An aspartate on a loop of the target, an SRPBCC family protein from Actinomycetes, is the landmark of this binding site. Around it lie more acidic side chains, several prolines and a short helical stretch with exposed alanines. The binder is a 121-residue nanobody, changed here one substitution at a time, with each variant compared against the current lead. All the structures and binding changes come from a computational model, and none has been observed experimentally.

Target sequence: MRTEHSAARRGVAAAVGVASFLGGLATGYRLFARRWCLSWGATEEEVRRRMPGDDLLLLPDLLSTRAITIAADPAAVWPWLVQFGPQRGGIYSYDWIDRLLGIDVHSTRSILPQFQDLAVGDAVMVNSDSTPARVAVLEPERALVFRTDDSNWVWAFGLYPCPEGTRLVSRNRIATPGASPVLRLFDTFFLEPGSLVMEQKMLRGIKERAEAHRVADPVPIGSRAP

Starting nanobody: QVQLQESGGGLVQPGSSLRLSCAASGFDFDYRAMAWVRQAPGKGPEWVSSITASGYLTWYATSVKGRFSISRDNPSKTLYLQMNSLRPEDSAVYYCARKKPGSPPGDLGYRGQGTQVTVSS

In silico complex, binder last:
């Protein structure tokens, strides 16, 4: 009886200690790391910048703005965005992770001509079990915005010329109407960091592809075949 | 309302050059990739060349690579195909084309009435 009383008190004390430690880690993440996670690679100006698509979902539950510098002109970056999508040119992230999540994706290293004619209203996910995403805004070499049919996810890409080439800015606005506090904790501590891992790879993937094609000079017609 | 009007075809001898033009209206030409497709009598359509909205990238069928050049002038809403070193097998009706909205990728369903190119000695 006394031994069980002591074990129960030690069990409660250990549980309180674990809960306090986890609460401290969660608070530390929220205060110091979360802002970096949601704005990786972006300047303060880019985070504040108004982008096409911002008005399509005014009150997001998750807002991220991430960016990368690409040593190529917007014209060289644009074809990789136009062909973006799982049954298109790919997402340029970790394809094996996407396939584990049930997304059939095969990211290409080539610009595919059949995917270069994109228009507002075109679906970028066809025959998916998920809510389709469609082109909401298309401004060649400047902006491309996708929106799901339920309008709960707006994903904007902006291309901004700079001395080093192009700033590619990726902004996600996501609503989760009716989400429980548990789901919101999951979003904050698992979805947001996970999205950083996937989006870092995607942005670097676009950068690598666009910069590789920048090096190849086009030849004039009649001098050398492409 | 989408209108594509091809011109510049004709009857020419082998080895000659022609320049085809396509006047576009009824849509935002500057925002759309464009293509040339040709169709010889008794044959299905054959893709010839494609160009991105800005003209940054171009593609050619193997049969025309090195001889044909696609270009565009967005201010004038005009697509071009420069055809050099023409051969009898290039004889066809040439269409400028773009994808219909909502159609599958690579479906070039919008096209004009075409311009006839005939290469014979």
């Amino acid at each position: 009886m006394r031994t069980e009383h002591s074990a129960a008190r030690r069990g409660v004390a250990a549980a309180v200690g674990v809960a306090s430690f986890l609460g401290g880690l969660a608070t530390g993440y929220r205060l110091f790391a979360r802002r970096w996670c949601l704005s990786w690679g972006a300047t303060e100006e880019e985070v504040r910048r108004r982008m096409p698509g911002d008005d399509l979902l005014l009150l997001p539950d998750l807002l991220s703005t991430r960016a990368i510098t690409i040593a190529a002109d917007p014209a060289a970056v644009w074809p990789w965005l136009v062909q973006f999508g799982p049954q298109r040119g790919g997402i340029y992230s970790y394809d094996w992770i996407d396939r584990l999540l049930g997304i059939d994706v095969h990211s290409t290293r080539s610009i595919l001509p059949q995917f270069q004619d994109l228009a507002v209203g075109d679906a970028v996910m066809v025959n998916s079990d998920s809510t389709p995403a469609r082109v909401a805004v298309l401004e060649p070499e400047r902006a491309l915005v996708f929106r799901t049919d339920d309008s709960n996810w707006v994903w904007a890409f902006g291309l901004y010329p700079c001395p080093e080439g192009t700033r590619l800015v990726s902004r996600n606005r996501i609503a989760t109407p009716g989400a429980s506090p548990v789901l919101r904790l999951f979003d904050t501590f698992f979805l947001e960091p996970g999205s950083l891992v996937m989006e870092q790879k995607m942005l670097r993937g676009i950068k690598e592809r666009a910069e590789a094609h920048r090096v190849a000079d086009p030849v004039p017609i009649g001098s050398r075949a492409p | 309302q989408v209108q594509l009007q091809e011109s510049g075809g004709g009857l020419v001898q082998p080895g000659s050059s022609l320049r085809l033009s396509c006047a576009a209206s009824g849509f935002d030409f500057d925002y759309r990739a464009m293509a040339w497709v040709r169709q010889a009598p008794g044959k299905g359509p054959e893709w010839v060349s494609s160009i991105t909205a800005s003209g940054y990238l171009t593609w050619y069928a193997t049969s025309v690579k090195g001889r044909f050049s696609i270009s565009r002038d967005n201010p004038s809403k005009t697509l071009y195909l420069q055809m050099n070193s023409l051969r009898p097998e290039d004889s066809a009706v040439y269409y400028c084309a773009r994808k219909k909205p909502g159609s599958p990728p690579g479906d070039l369903g919008y096209r004009g009435q075409g311009t006839q190119v005939t290469v014979s000695s």

Residues are numbered sequentially along each chain, without an antibody numbering scheme. The landmark aspartate is the target's Asp117, and the starting nanobody, our first lead, approaches it with both CDR1 and CDR3. CDR2 lies against the target's helix and nearby loops.

What does S54G do to the interaction with the target?

Prediction: It loosens the modelled interaction. Ser54, in the binder's CDR2, makes a hydrogen bond to the target's Glu141. Glycine has no side chain to offer, and the variant finds no reliable binding pose. The missing hydroxyl is a plausible cause, though glycine may also make the loop more flexible. Serine stays.

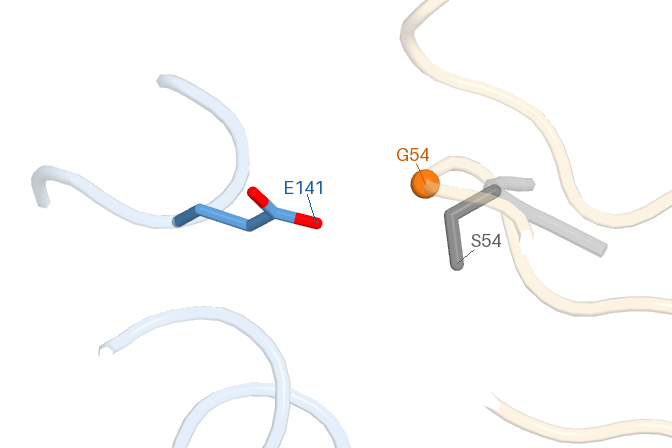
S54G beside the target's Glu141, with the old residue in gray, the new one in orange and the target in blue. Throughout, dashed lines are the polar contacts of just the one model drawn; only those that persist from model to model count as bonds in the text.

Might the L57D variant bind the target more poorly?

Prediction: Yes, much poorer binding is expected. Leu57 in CDR2 rests against the target's Pro79 and Ile111, both nonpolar. With aspartate there, the model cannot place the binder with confidence. The two side chains have similar branched shapes, but burying a carboxylate means stripping away its water, and this greasy patch probably offers nothing in return. The starting design remains the lead.

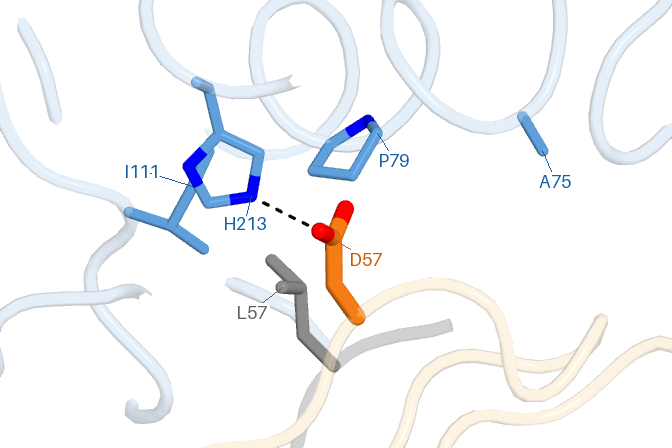
L57D with the target's Ala75, Pro79, Ile111 and His213.

Is Y56L likely to be harmful to binding?

Prediction: Yes, it is predicted to be harmful. Tyr56 in CDR2 covers Ala75 and Ala76 on the target's helix. Alanines present a low surface that a broad ring can lie across, and leucine may be too short or the wrong shape to do the same. No dependable pose emerges to check that idea against, and the substitution is dropped.

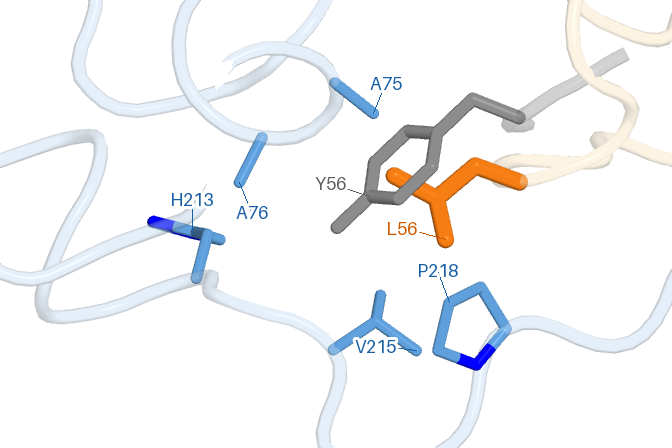
Y56L with the target's Ala75, Ala76, His213, Val215 and Pro218.

Does A33F reduce the binder's affinity for the target?

Prediction: No, the computed affinity increases. Ala33 in CDR1 touches the target's Gln116 and Asp117, and phenylalanine meets the same residues with a much larger side chain. Even polar residues have backbone and methylene groups for a ring to lean on, so fuller packing is a reasonable explanation.

The binder also shifts. Its Ala53 now reaches the target's Pro140, while its Trp59 leaves the target's Ile111 and its Pro105 leaves the target's Phe115. A backbone hydrogen bond from the binder's Lys99 to the target's Asp117 goes too. The trade is favorable overall, and A33F becomes the current lead.

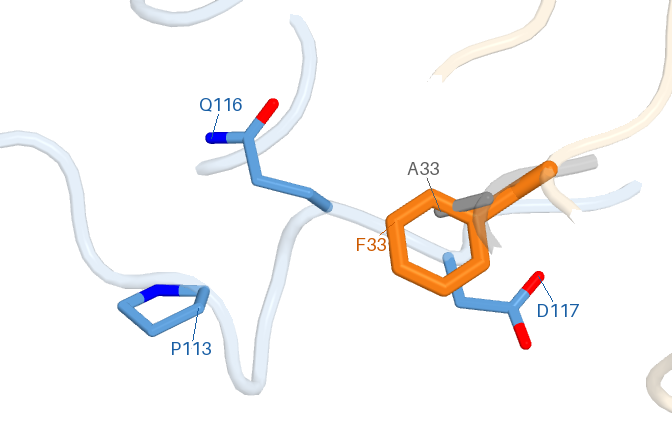
A33F with the target's Pro113, Gln116 and Asp117.

Is the K99T variant expected to keep, gain or lose binding to the target?

Prediction: It is expected to lose a great deal. Lys99 in CDR3 runs along the target's Asp117 and forms a salt bridge with its Asp122. Threonine is short and neutral, and the variant has no convincing pose. This acidic part of the target seems to call for both reach and positive charge. The lead keeps its lysine.

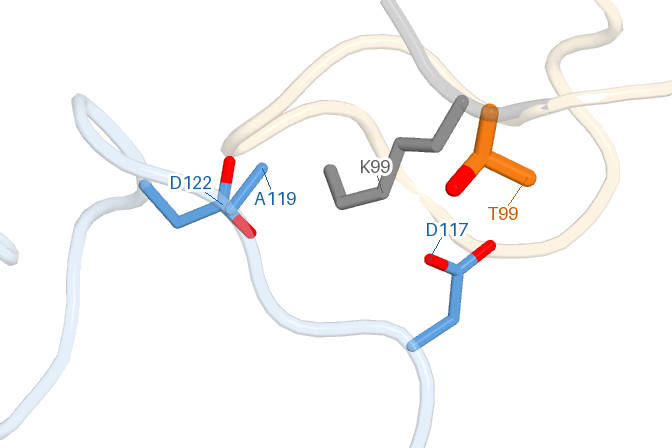
K99T, with the variant laid onto the earlier design's pose, beside the target's Asp117, Ala119 and Asp122.

Does the S54N substitution tend to improve or spoil binding?

Prediction: In the model, it spoils binding badly. Asparagine could in principle replace the hydrogen bond from the binder's Ser54 to the target's Glu141, yet no trustworthy pose results. Its amide is bulkier than a hydroxyl and holds its donor in a different place, so the geometry may matter as much as the ability to form a bond. The variant is set aside.

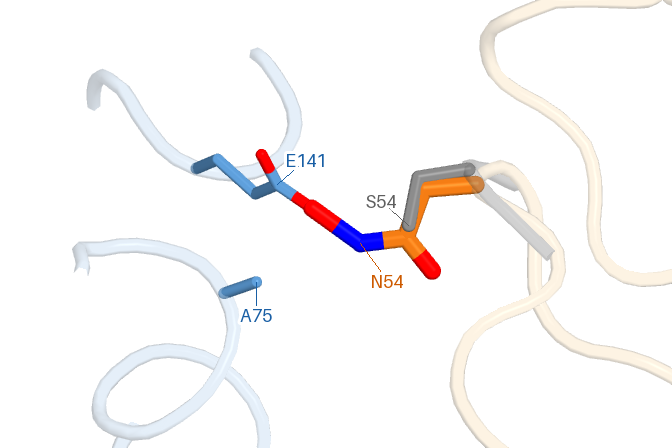
S54N with the target's Ala75 and Glu141.

What effect does R32G have on the interaction?

Prediction: It is predicted to loosen it. Arg32 in CDR1 forms a salt bridge with the target's Asp117, whereas glycine makes no lasting contact. As the pose adjusts, the binder's Pro105 regains the target's Phe115, and the backbone of its Gly106 forms a hydrogen bond to the target's Asp117. These additions apparently fall short of replacing the charge pair, so arginine is retained.

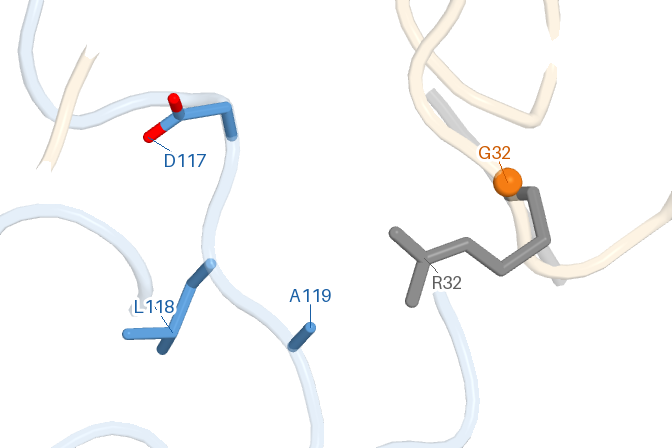
R32G with the target's Asp117, Leu118 and Ala119.

Might the K99R variant be expected to bind more poorly?

Prediction: No, it is expected to bind better. The binder's Lys99 lies against the target's Asp117 but pairs its charge only with Asp122. Arginine keeps that packing, forms salt bridges with both aspartates and donates a hydrogen bond to the Asp117 backbone. Its flat guanidinium group can serve several acceptors at once, which probably suits this cluster of oxygens.

In the shifted pose, the binder's Tyr31 loses a contact with the target's Glu139, and its Gly102 loses a backbone hydrogen bond to the target's Asp122. Even so, A33F+K99R is now the current lead.

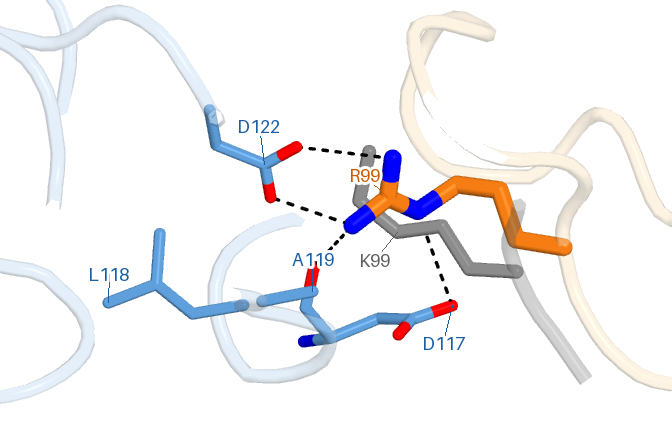
K99R with the target's Asp117, Leu118, Ala119 and Asp122.

Is F33A, a return to the original residue, likely to harm binding?

Prediction: Yes, the predicted harm is large. Alanine at this CDR1 position still touches the target's Asp117 and adds a backbone hydrogen bond to it, but no longer meets Gln116. Several earlier changes reverse: the binder's Trp59 and Pro105 recover the target's Ile111 and Phe115, respectively, and its Ala53 leaves the target's Pro140. The ring, or the pose it encourages, therefore seems to remain valuable with Arg99 in the binder. Phe33 stays.

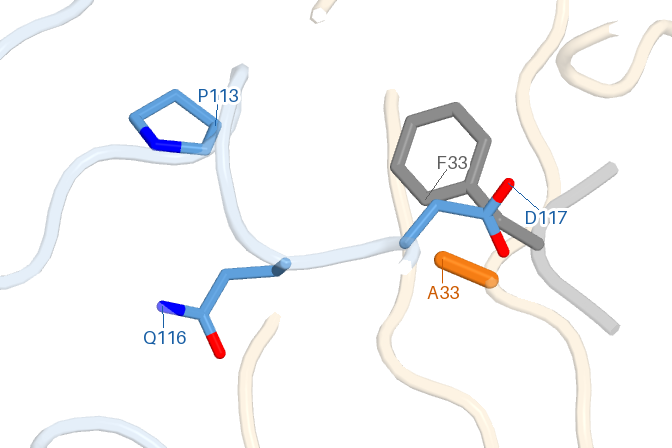
F33A with the target's Pro113, Gln116 and Asp117.

Does Y56M reduce the binder's affinity for the target?

Prediction: Yes, the computed affinity falls sharply. The binder's Tyr56 spans the target's Ala75 and Ala76, while methionine, in a shifted pose, touches only Ala75. Leucine and methionine have now both fared worse here, which suggests that hydrophobicity alone is insufficient. Tyrosine's rigid, flat ring may be what counts, although neither variant separates the ring from its hydroxyl. The lead is unchanged.

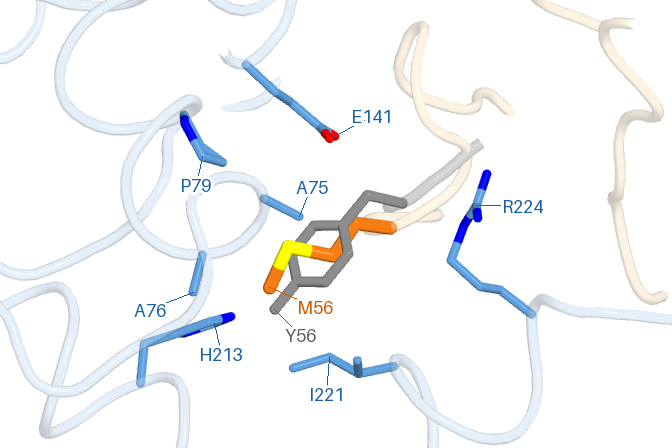
Y56M with the target's Ala75, Ala76, Pro79, Glu141, His213, Ile221 and Arg224.

Should we expect the T58K variant to keep, gain or lose binding?

Prediction: It is predicted to keep about the same binding. The pose moves, but neither threonine nor lysine at this CDR2 position holds a steady contact with the target. An added positive charge seems to achieve little without a partner, even near an acidic site. With no clear gain, the current lead keeps Thr58.

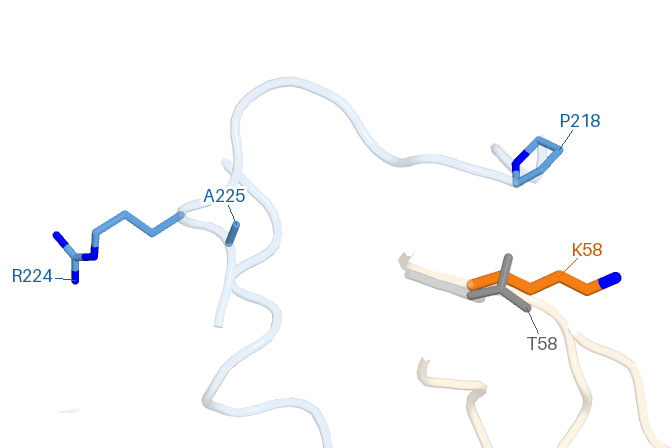
T58K with the target's Pro218, Arg224 and Ala225.

Would W59Y tend to improve binding or spoil it?

Prediction: It is expected to spoil binding severely. Trp59 in CDR2 sits against the target's Pro113 and Gln116. With tyrosine the binder shifts, keeping the proline contact but losing the glutamine. The swap preserves aromatic character, so the likely problem is coverage: tryptophan's fused rings can span more of this target loop. Tryptophan is kept.

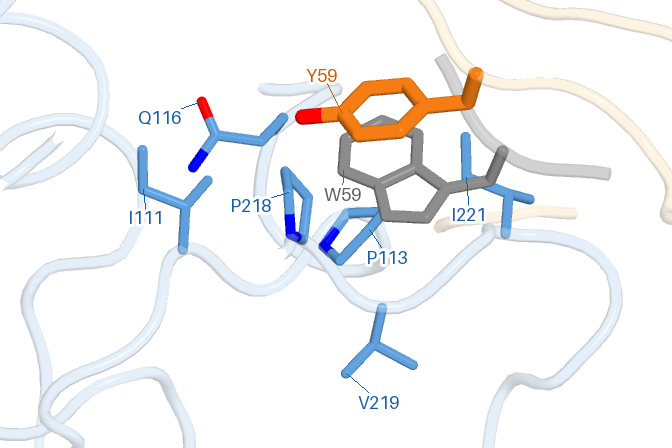
W59Y with the target's Ile111, Pro113, Gln116, Pro218, Val219 and Ile221.

What does S54H do to the interaction with the target?

Prediction: The modelled interaction loosens. Histidine preserves the hydrogen bond from this CDR2 position to the target's Glu141 and adds packing against both that residue and Pro140, so the contacts alone do not explain the result. The pose does move, perhaps to accommodate the ring at some cost. Serine, having outperformed glycine, asparagine and histidine, stays in the lead.

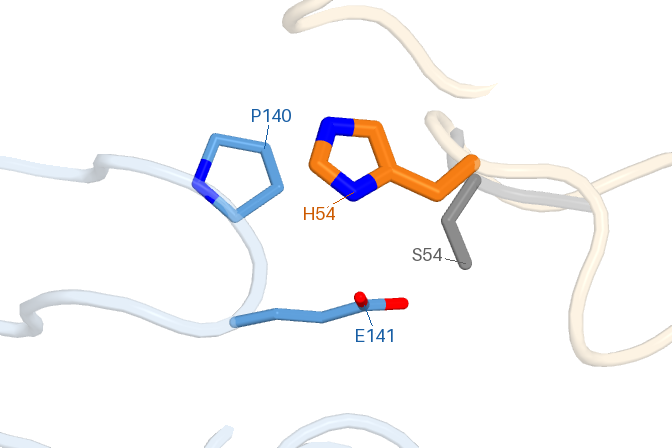
S54H with the target's Pro140 and Glu141.

Might the Y31K variant bind the target more poorly?

Prediction: No, better binding is predicted. Tyr31 in CDR1 leans on the target's Pro140, and lysine does the same after a shift in pose. No new contact accounts for the gain. That proline sits between the target's Glu139 and Glu141, so longer-range attraction to the lysine is one possibility, although no salt bridge appears. The substitution joins A33F+K99R in the current lead.

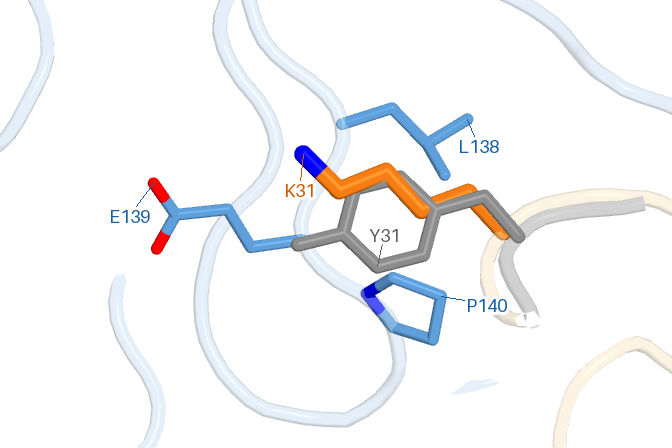
Y31K with the target's Leu138, Glu139 and Pro140.

Is L57F likely to be harmful to binding?

Prediction: Yes, it is computed to be very harmful. In the current lead, Leu57 of CDR2 touches the target's Pro79. Phenylalanine reaches the target's Ala76 and Ile111 as well, and the shifted pose brings the binder's Trp59 back onto Ile111. These extra contacts offer no explanation for the loss. The larger ring may push the binder into a less favorable overall fit, but that is a guess. Leucine stays.

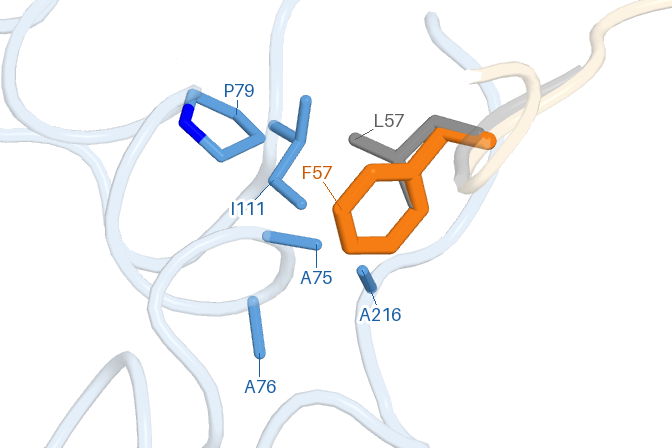
L57F, with the old binder laid onto the new pose, beside the target's Ala75, Ala76, Pro79, Ile111 and Ala216.

The best design overall is Y31K+A33F+K99R. It is predicted to bind far better than the starting nanobody, and its interface is modelled with confidence. That final model also includes the backbone hydrogen bond from the binder's Gly102 to the target's Asp122, which is missing when K99R first arrives.

Final nanobody: QVQLQESGGGLVQPGSSLRLSCAASGFDFDKRFMAWVRQAPGKGPEWVSSITASGYLTWYATSVKGRFSISRDNPSKTLYLQMNSLRPEDSAVYYCARRKPGSPPGDLGYRGQGTQVTVSS

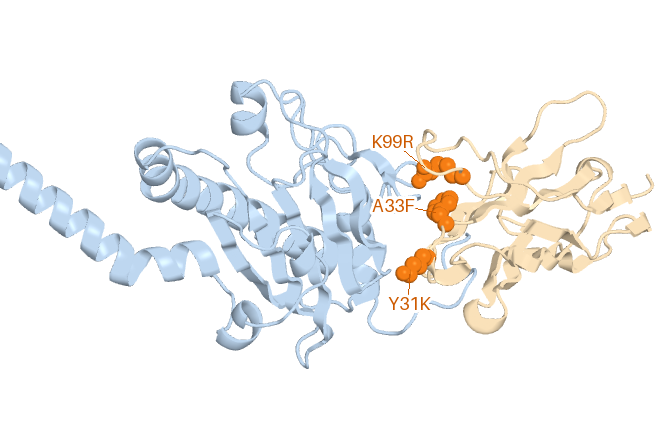
The whole final complex, with the target in pale blue, the binder in pale orange and the side chains changed by Y31K+A33F+K99R as orange spheres.

So what does this target want from a binder? At its acidic residues, the predictions favor long, positively charged side chains: the binder's Arg32 pairs with the target's Asp117, and its Arg99 engages both Asp117 and Asp122. They also favor phenylalanine at binder position 33, lying on the target's Gln116 and Asp117, and lysine at position 31 beside the target's Pro140, though the reason for the lysine is less certain.

In CDR2, the predictions favor the original shapes. These are a small hydroxyl at position 54 for the target's Glu141, tyrosine at 56 across its helical alanines, a medium-sized aliphatic side chain at 57 against its Pro79, and tryptophan at 59 spanning its Pro113 and Gln116. Binder position 58 accepts lysine without benefit.

The changes they disfavor in the binder are short, neutral residues at 32 or 99, loss of the rings at 33 or 56, a smaller ring at 59, a carboxylate or a bulky ring at 57, and every replacement tried for Ser54. They also caution against simply chasing more contacts, since S54H and L57F both touch more of the target and are both predicted to bind worse.